Client: How does my starting minibinder sit on its target, an NAD(P)H dehydrogenase from Eubacteriaceae?

Target: MMKNLLFVNACVRGSESRTKKLCDEFIKWLNNKEEYQIDECNLECEKITPMKSESLIRRNQLLEVEKYTDEMFIYAKKFAEADSIVVGAPYWDLSFPALIKVYFEAVSVCGITFQYGADGIPMGMCHAEKLYYVTSCGGFIGNFNFGYDYIKGLSMLYGIKNTEMIAAEGLDIIGMDVDAQMSKALERTKKL

Starting design: GRRIKLKVEYEDKDIKAVNFAEQLRLALAVGLERMTEKLLRQFSDVDKELAERLIEAFRNHNIEKLAEYLKEMAKKMEKKGVKMKVKIVEE

A model of the two together, with the target as the first chain:
Amino acid sequence: MMKNLLFVNACVRGSESRTKKLCDEFIKWLNNKEEYQIDECNLECEKITPMKSESLIRRNQLLEVEKYTDEMFIYAKKFAEADSIVVGAPYWDLSFPALIKVYFEAVSVCGITFQYGADGIPMGMCHAEKLYYVTSCGGFIGNFNFGYDYIKGLSMLYGIKNTEMIAAEGLDIIGMDVDAQMSKALERTKKL
Amino acid sequence: GRRIKLKVEYEDKDIKAVNFAEQLRLALAVGLERMTEKLLRQFSDVDKELAERLIEAFRNHNIEKLAEYLKEMAKKMEKKGVKMKVKIVEE
């Protein structure tokens, strides 16, 4: 059975996104090492909305009767079944674009991506062993990357044992060799 | 199509066995094929030969044999305080 790679794409600038270029090169490298069927979820094109009171009530009603076939759960089910996951998001405001948070509200479903054990401790329900957070920054990220911290925390909740960051920095610094910075970011991950 | 539904009842203090059974119940109920196979492989810790038959039946999509072998495994899980009822259902 061919492995599936889920590409969660929050690179809203499309073909002009440097984060998207970095994702494409990294996914190409992964696919050269092991054959994947690439399943791209382009968040700009998806019809996901923030969880609000009405949608929360509807979700709780569906979960109470375990109606997992409802289309509300498609994102969570795809995420739970992926063999590998790449999340592409530019470094915005110490974090990621809001679409990432909205997407993960749809993915974080008790009973699908995680569950509470009889002892009250969360247990993961996701199959993937690795999640890659791919980002780029005009300057330098410094001490705070709350986007990656959030993704790493969710990976632990989901039972995904290895979470890694690929970050290309300094892309807007005058005189910076952008291609070299992109290659440097990829080289660190290729050693892992 | 047809699928296997588990019903899990908690009567014992073996939290690991209870959590495992609930994970398997959910994986089957949601239809998480890769997670289901991963969980079925863990039955090797209970009965290696029966686990191998479970995995073969699962890979071959033999729902009747899968239900049969899960019922056999459910008997072994009762020693751990977890009651699992196995049904073939239409959804």

Consultant: Its first helix lies across target Tyr68, Gly111 and Met123, while its second begins against target Glu81 and Asp83. All structures and binding effects here are computed predictions, not experimental findings.

Client: Binder Asn19 hydrogen-bonds to target Ala118, Glu33 to target Glu81, and Arg34 salt-bridges target Asp83. Where does p.Asn19Tyr + p.Glu33Arg + p.Arg34His stand against the start?

Consultant: Far behind in predicted binding, with no reliable pose. Losing the salt bridge may contribute.

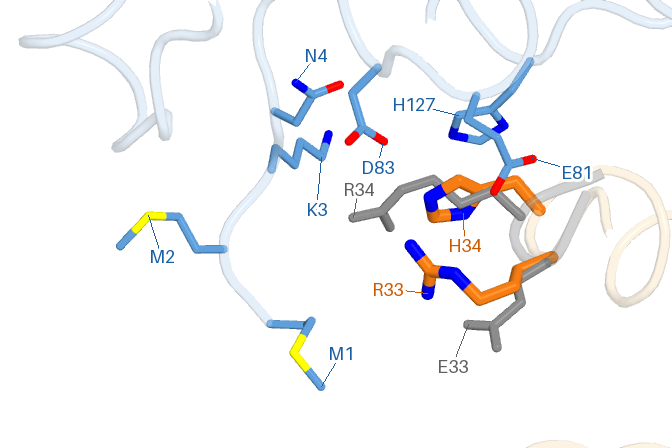
Changes p.Arg34His + p.Glu33Arg near target Glu81 and Asp83, with old side chains gray, new ones orange and target residues blue. Each close-up shows one of several predicted models, with close polar atoms joined by dashes; a bond that most other predictions lack is treated as absent in the text.

Client: Binder Leu26, Ala29 and Leu32 touch target Gly111, Tyr68 and Ala80, respectively. Is the design improved by p.Leu26Phe + p.Ala29Glu + p.Leu32Arg?

Consultant: It appears not; modelled binding worsens sharply. No convincing placement emerges, perhaps because charges suit these packing sites poorly.

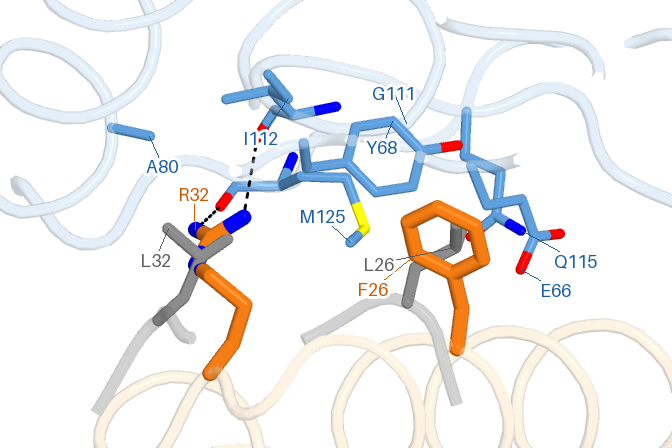
Changes p.Leu32Arg + p.Leu26Phe near target Ala80 and Gly111.

Client: Binder Gln23 touches target Met123 and Met125. Would changing it alongside the first trio, as p.Asn19Phe + p.Gln23Met + p.Glu33Arg + p.Arg34Tyr, leave binding unaffected?

Consultant: No, predicted binding drops steeply. Binder Tyr34 keeps only target His127, and Phe19 loses the hydrogen bond to target Ala118. Aromatic packing probably cannot replace those polar links.

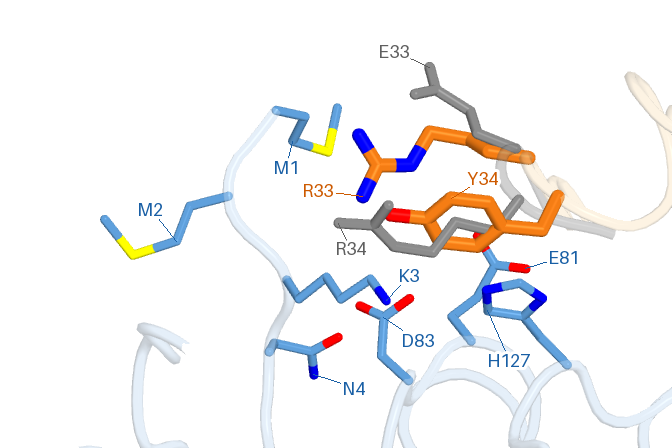
Changes p.Arg34Tyr + p.Glu33Arg near target Asp83 and His127.

Client: Binder Ala29 and Val30 rest against target Tyr68, and Glu33's backbone bonds to target Glu81. Would p.Ala29Gln + p.Val30Leu + p.Glu33Arg be an upgrade?

Consultant: No, a large predicted downgrade, without a trustworthy pose. Larger side chains may crowd the tyrosine.

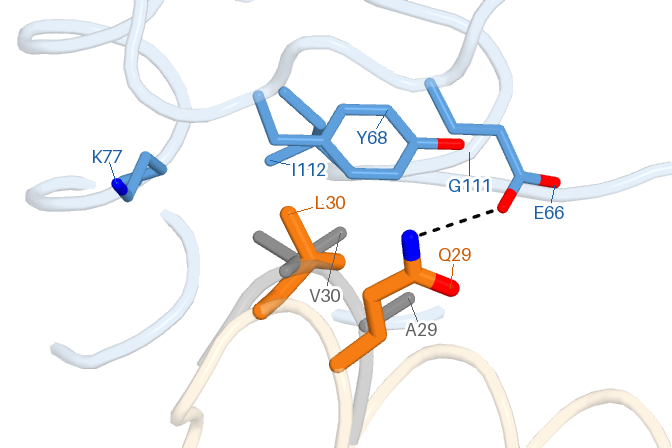
Changes p.Val30Leu + p.Ala29Gln near target Tyr68 and Ile112.

Client: Binder Gln23 and Met35 both touch target Met125. Where does p.Gln23Lys + p.Met35Val stand?

Consultant: Ahead in the predictions, so it becomes the working design. Binder Lys23 keeps glutamine's contacts, Val35 meets target His127, and Lys38 gains bonds to target His127 and Glu129. The compact valine may let the second helix settle closer.

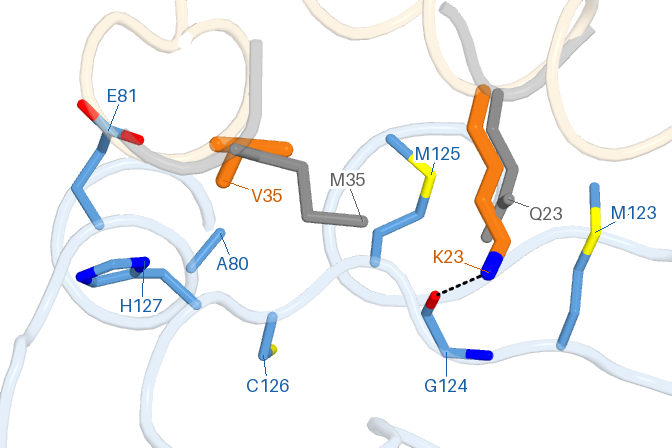
Changes p.Gln23Lys + p.Met35Val near target Met123, Met125 and His127.

Client: Binder Glu33 bonds to target Glu81, while binder Glu78 and Lys87 lack steady contacts. Does p.Glu33Pro + p.Glu78Ala + p.Lys87Glu improve things?

Consultant: It appears so in the model, and all three carry forward. Binder Pro33 nestles against target Glu81, and Ile15 gains target Ala118. Proline may steady the helix's start while removing charge beside an acid, though its effect isn't isolated.

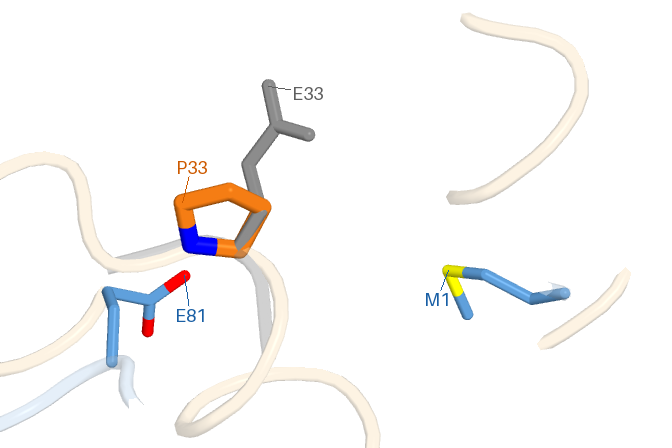
Change p.Glu33Pro near target Met1 and Glu81.

Client: Binder Gly1, at the chain's start, and Lys76, in the fourth helix, make no lasting target contact. Is binding unaffected by p.Gly1Ser + p.Lys76Val?

Consultant: Yes, essentially, as modelled. Neither replacement engages the target, and neither is kept.

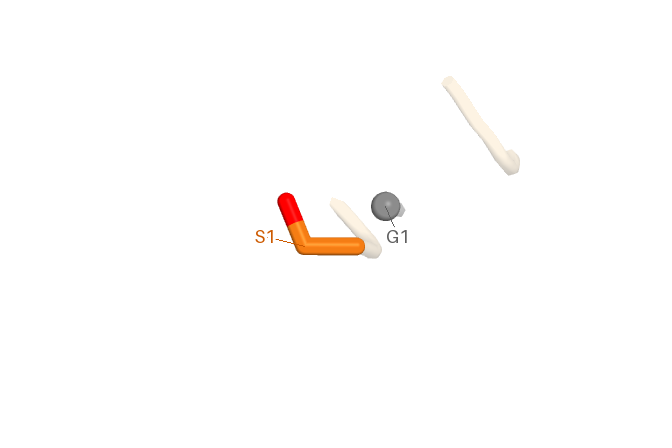
Change p.Gly1Ser, with no target residue nearby.

Client: Binder Arg25 and Arg34 salt-bridge target Glu66 and Asp83; Ile15 touches target Asp119, and Ala27 grazes target Met125. Is p.Ile15Ala + p.Arg25Asp + p.Ala27Leu + p.Arg34Ala an upgrade?

Consultant: No, a severe computed downgrade, leaving the pose uncertain. Removing both arginines plausibly spoils the charge match.

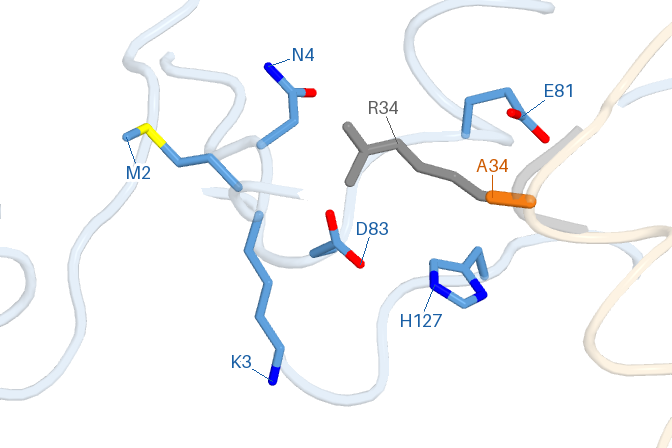
Change p.Arg34Ala near target Glu81 and Asp83.

Client: Binder Lys23 lies against target Met123 and Met125, and Leu26 against target Gly111 and Gln115. How does p.Lys23Phe + p.Leu26Gln compare with the working design?

Consultant: It is predicted to fall behind. Binder Gln26 hydrogen-bonds to target Tyr68 and Gly111, but Phe23 loses target Met123, and other first-helix contacts disappear. The new bonds apparently don't repay the lost packing.

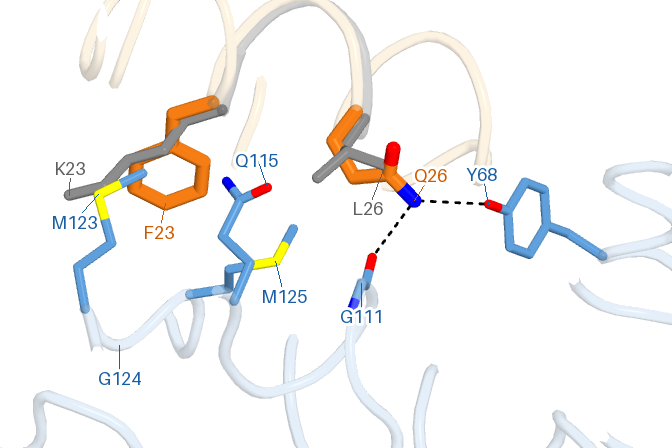
Changes p.Leu26Gln + p.Lys23Phe near target Tyr68, Gly111 and Met125.

Client: Binder Val30 touches target Tyr68, Lys77 and Ile112, and Arg34 pairs with target Asp83. Does p.Val30Leu + p.Arg34Gly help?

Consultant: It appears not; predicted binding worsens. Binder Leu30 loses target Lys77, and Gly34 retains only its backbone bond to target Glu81. The missing arginine side chain is a likely cause.

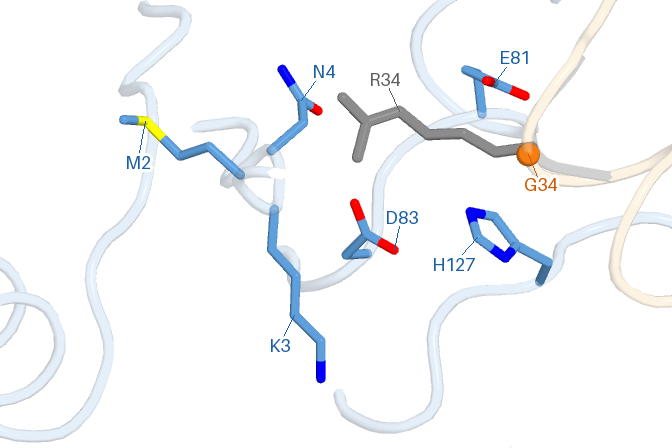
Change p.Arg34Gly near target Glu81 and Asp83.

Client: Binder Pro33 and Val35 touch target Glu81 and His127, respectively. Would p.Pro33Trp + p.Val35Arg leave binding as it is?

Consultant: No, expected binding falls sharply. Binder Trp33 reaches target Met1 and Arg35 reaches target Gly124 and Met125, but Lys38 loses its bond to target His127. The added bulk may displace the second helix.

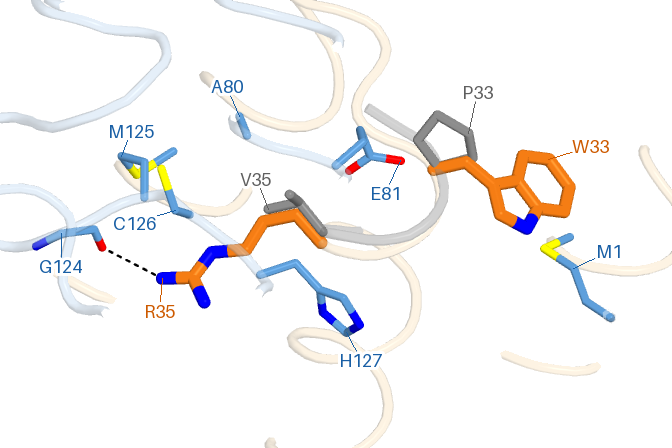
Changes p.Val35Arg + p.Pro33Trp near target Met1, Glu81 and Met125.

Client: Binder Ala27 skims target Met125, while binder Val30 and Leu32 share target Lys77. Suppose someone swaps in p.Ala27Trp + p.Val30Ala + p.Leu32Lys. An upgrade?

Consultant: No, a major predicted downgrade, with no dependable pose. The variant probably sacrifices hydrophobic packing and brings two lysines together.

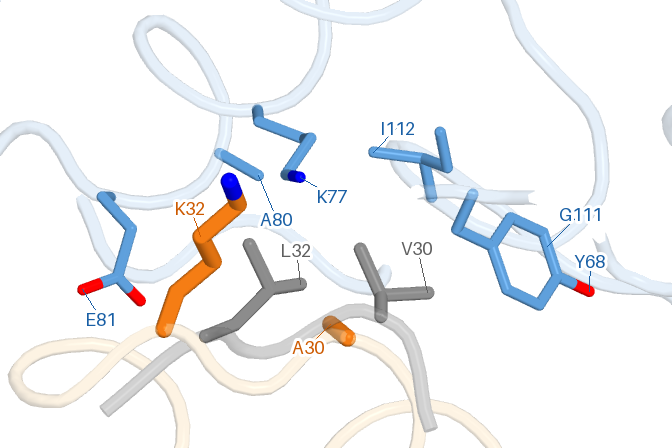
Changes p.Leu32Lys + p.Val30Ala, laid onto the earlier design's pose, near target Tyr68 and Lys77.

Client: With binder Leu26 against target Gly111 and Gln115, and Arg34 bridging to target Asp83, where does p.Leu26Arg + p.Arg34Glu stand?

Consultant: Far behind, by prediction. Binder Arg26 finds packing that includes target Tyr68, but Glu34 puts negative charge beside target Asp83, likely turning attraction into repulsion.

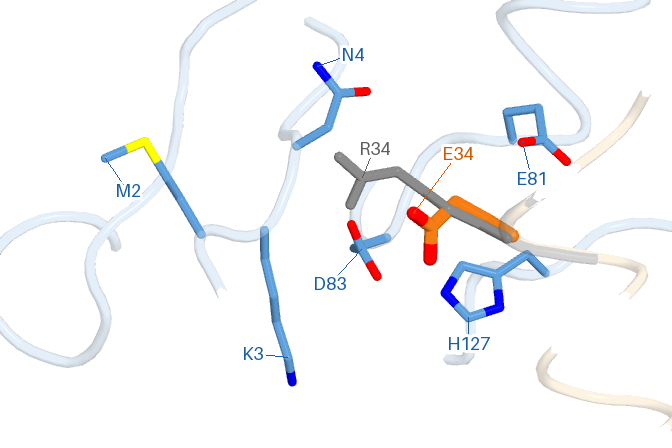
Change p.Arg34Glu near target Asp83 and His127.

Client: Binder Lys13 brushes target Ala118, Lys23 touches target Met123, and Val35 target His127. Is the design improved by p.Lys13Tyr + p.Lys23Trp + p.Val35Asn?

Consultant: Apparently not; computed binding is much worse. Binder Asn35 adds hydrogen bonds to target Ala80 and Glu81 but leaves His127, and binder Trp23 loses target Met123. Again, lost packing may outweigh extra bonds.

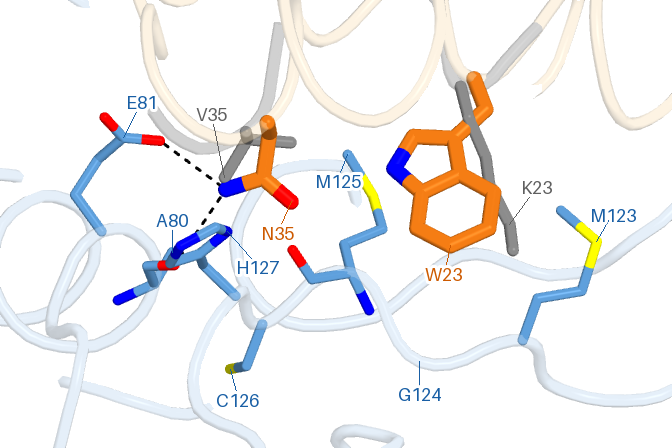
Changes p.Val35Asn + p.Lys23Trp near target Glu81 and Met125.

Client: Binder Ile4 and Asp12, in the first strand, and helical Ala21 and Gln42 have no steady target partners. Is binding unaffected by p.Ile4Arg + p.Asp12Gly + p.Ala21Val + p.Gln42Glu?

Consultant: No, predicted binding rises, making this the working design. Binder Glu22 gains a hydrogen bond to target Gln115, but the replacements make no steady contacts that would explain the gain.

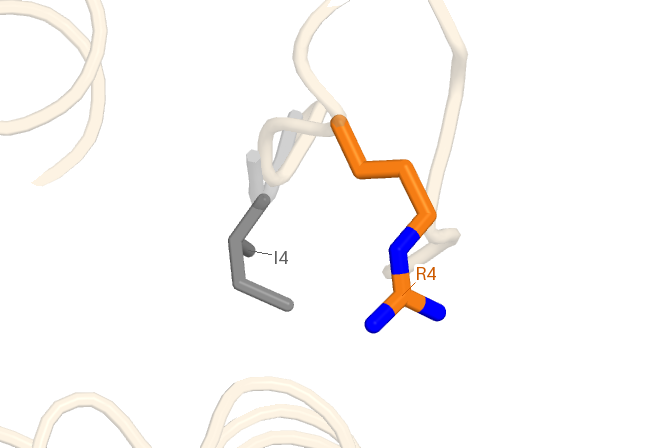
Change p.Ile4Arg, with the old binder laid onto the new pose and no target residue nearby.

Client: Binder Pro33 touches target Glu81, and Arg34 now bonds to target Asn4 as well as Met2, Glu81 and Asp83. Would p.Pro33Lys + p.Arg34Leu be an upgrade?

Consultant: No, a steep modelled downgrade, with no credible placement. Leucine cannot reproduce arginine's polar network, which probably matters.

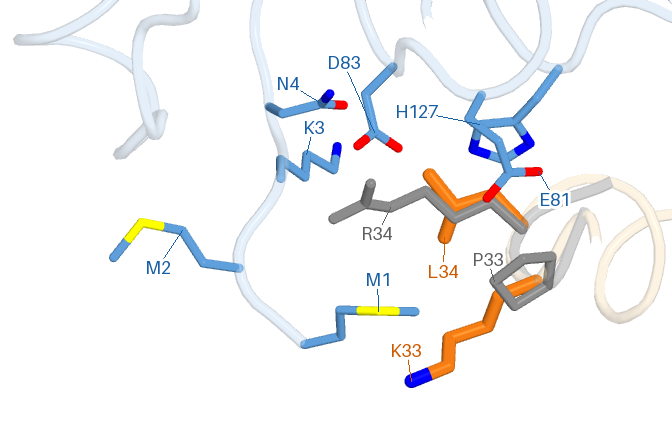
Changes p.Arg34Leu + p.Pro33Lys, laid onto the earlier design's pose, near target Glu81 and Asp83.

Client: Binder Ile15 touches target Asp119, and Lys38 bonds to target His127's backbone. Where does p.Ile15Glu + p.Lys38Arg stand?

Consultant: About level in predicted binding, so the working design stays. Binder Arg38 salt-bridges target Glu129 but nears target Lys161, while Glu15 sits beside target Asp119. Attraction and repulsion may cancel.

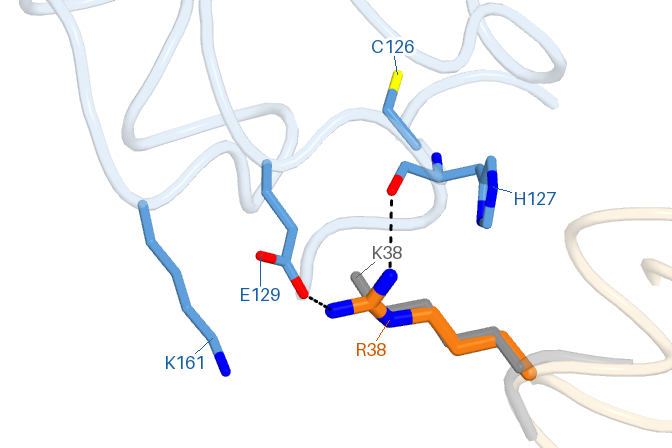
Change p.Lys38Arg near target His127, Glu129 and Lys161.

Client: Which design is best overall?

Consultant: The one carrying p.Gln23Lys + p.Met35Val, then p.Glu33Pro + p.Glu78Ala + p.Lys87Glu, then p.Ile4Arg + p.Asp12Gly + p.Ala21Val + p.Gln42Glu. It is predicted to bind far better than the start, with a confidently modelled interface.

Final design: GRRRKLKVEYEGKDIKAVNFVEKLRLALAVGLPRVTEKLLREFSDVDKELAERLIEAFRNHNIEKLAEYLKEMAKKMAKKGVKMKVEIVEE

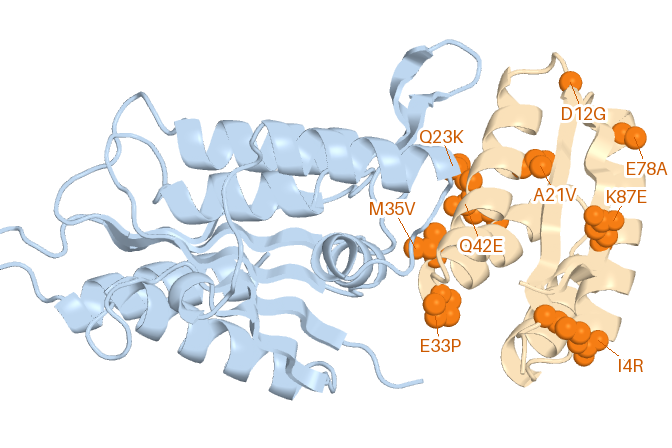
The final complex, with the target pale blue, the binder pale orange and side chains that differ from the start as orange spheres.

Client: So what does this target want from a binder?

Consultant: The predictions favor arginine at binder position 34, reaching target Asp83, Met2 and Asn4. Every variant replacing it fares worse, though always alongside other changes. They favor compact neighbors, Pro33 and Val35, against target Glu81 and His127, and a basic residue at binder position 38.

Along the binder's first helix and the following loop, they favor modest nonpolar side chains at Leu26, Ala29, Val30 and Leu32. They also favor keeping binder Asn19 bonded to target Ala118, Lys23 lying along target Met123 and Met125, and Arg25 paired with target Glu66.

They argue against aromatics at binder position 23, new charges in the nonpolar patch, an acid facing target Asp83, and trading established packing for extra hydrogen bonds.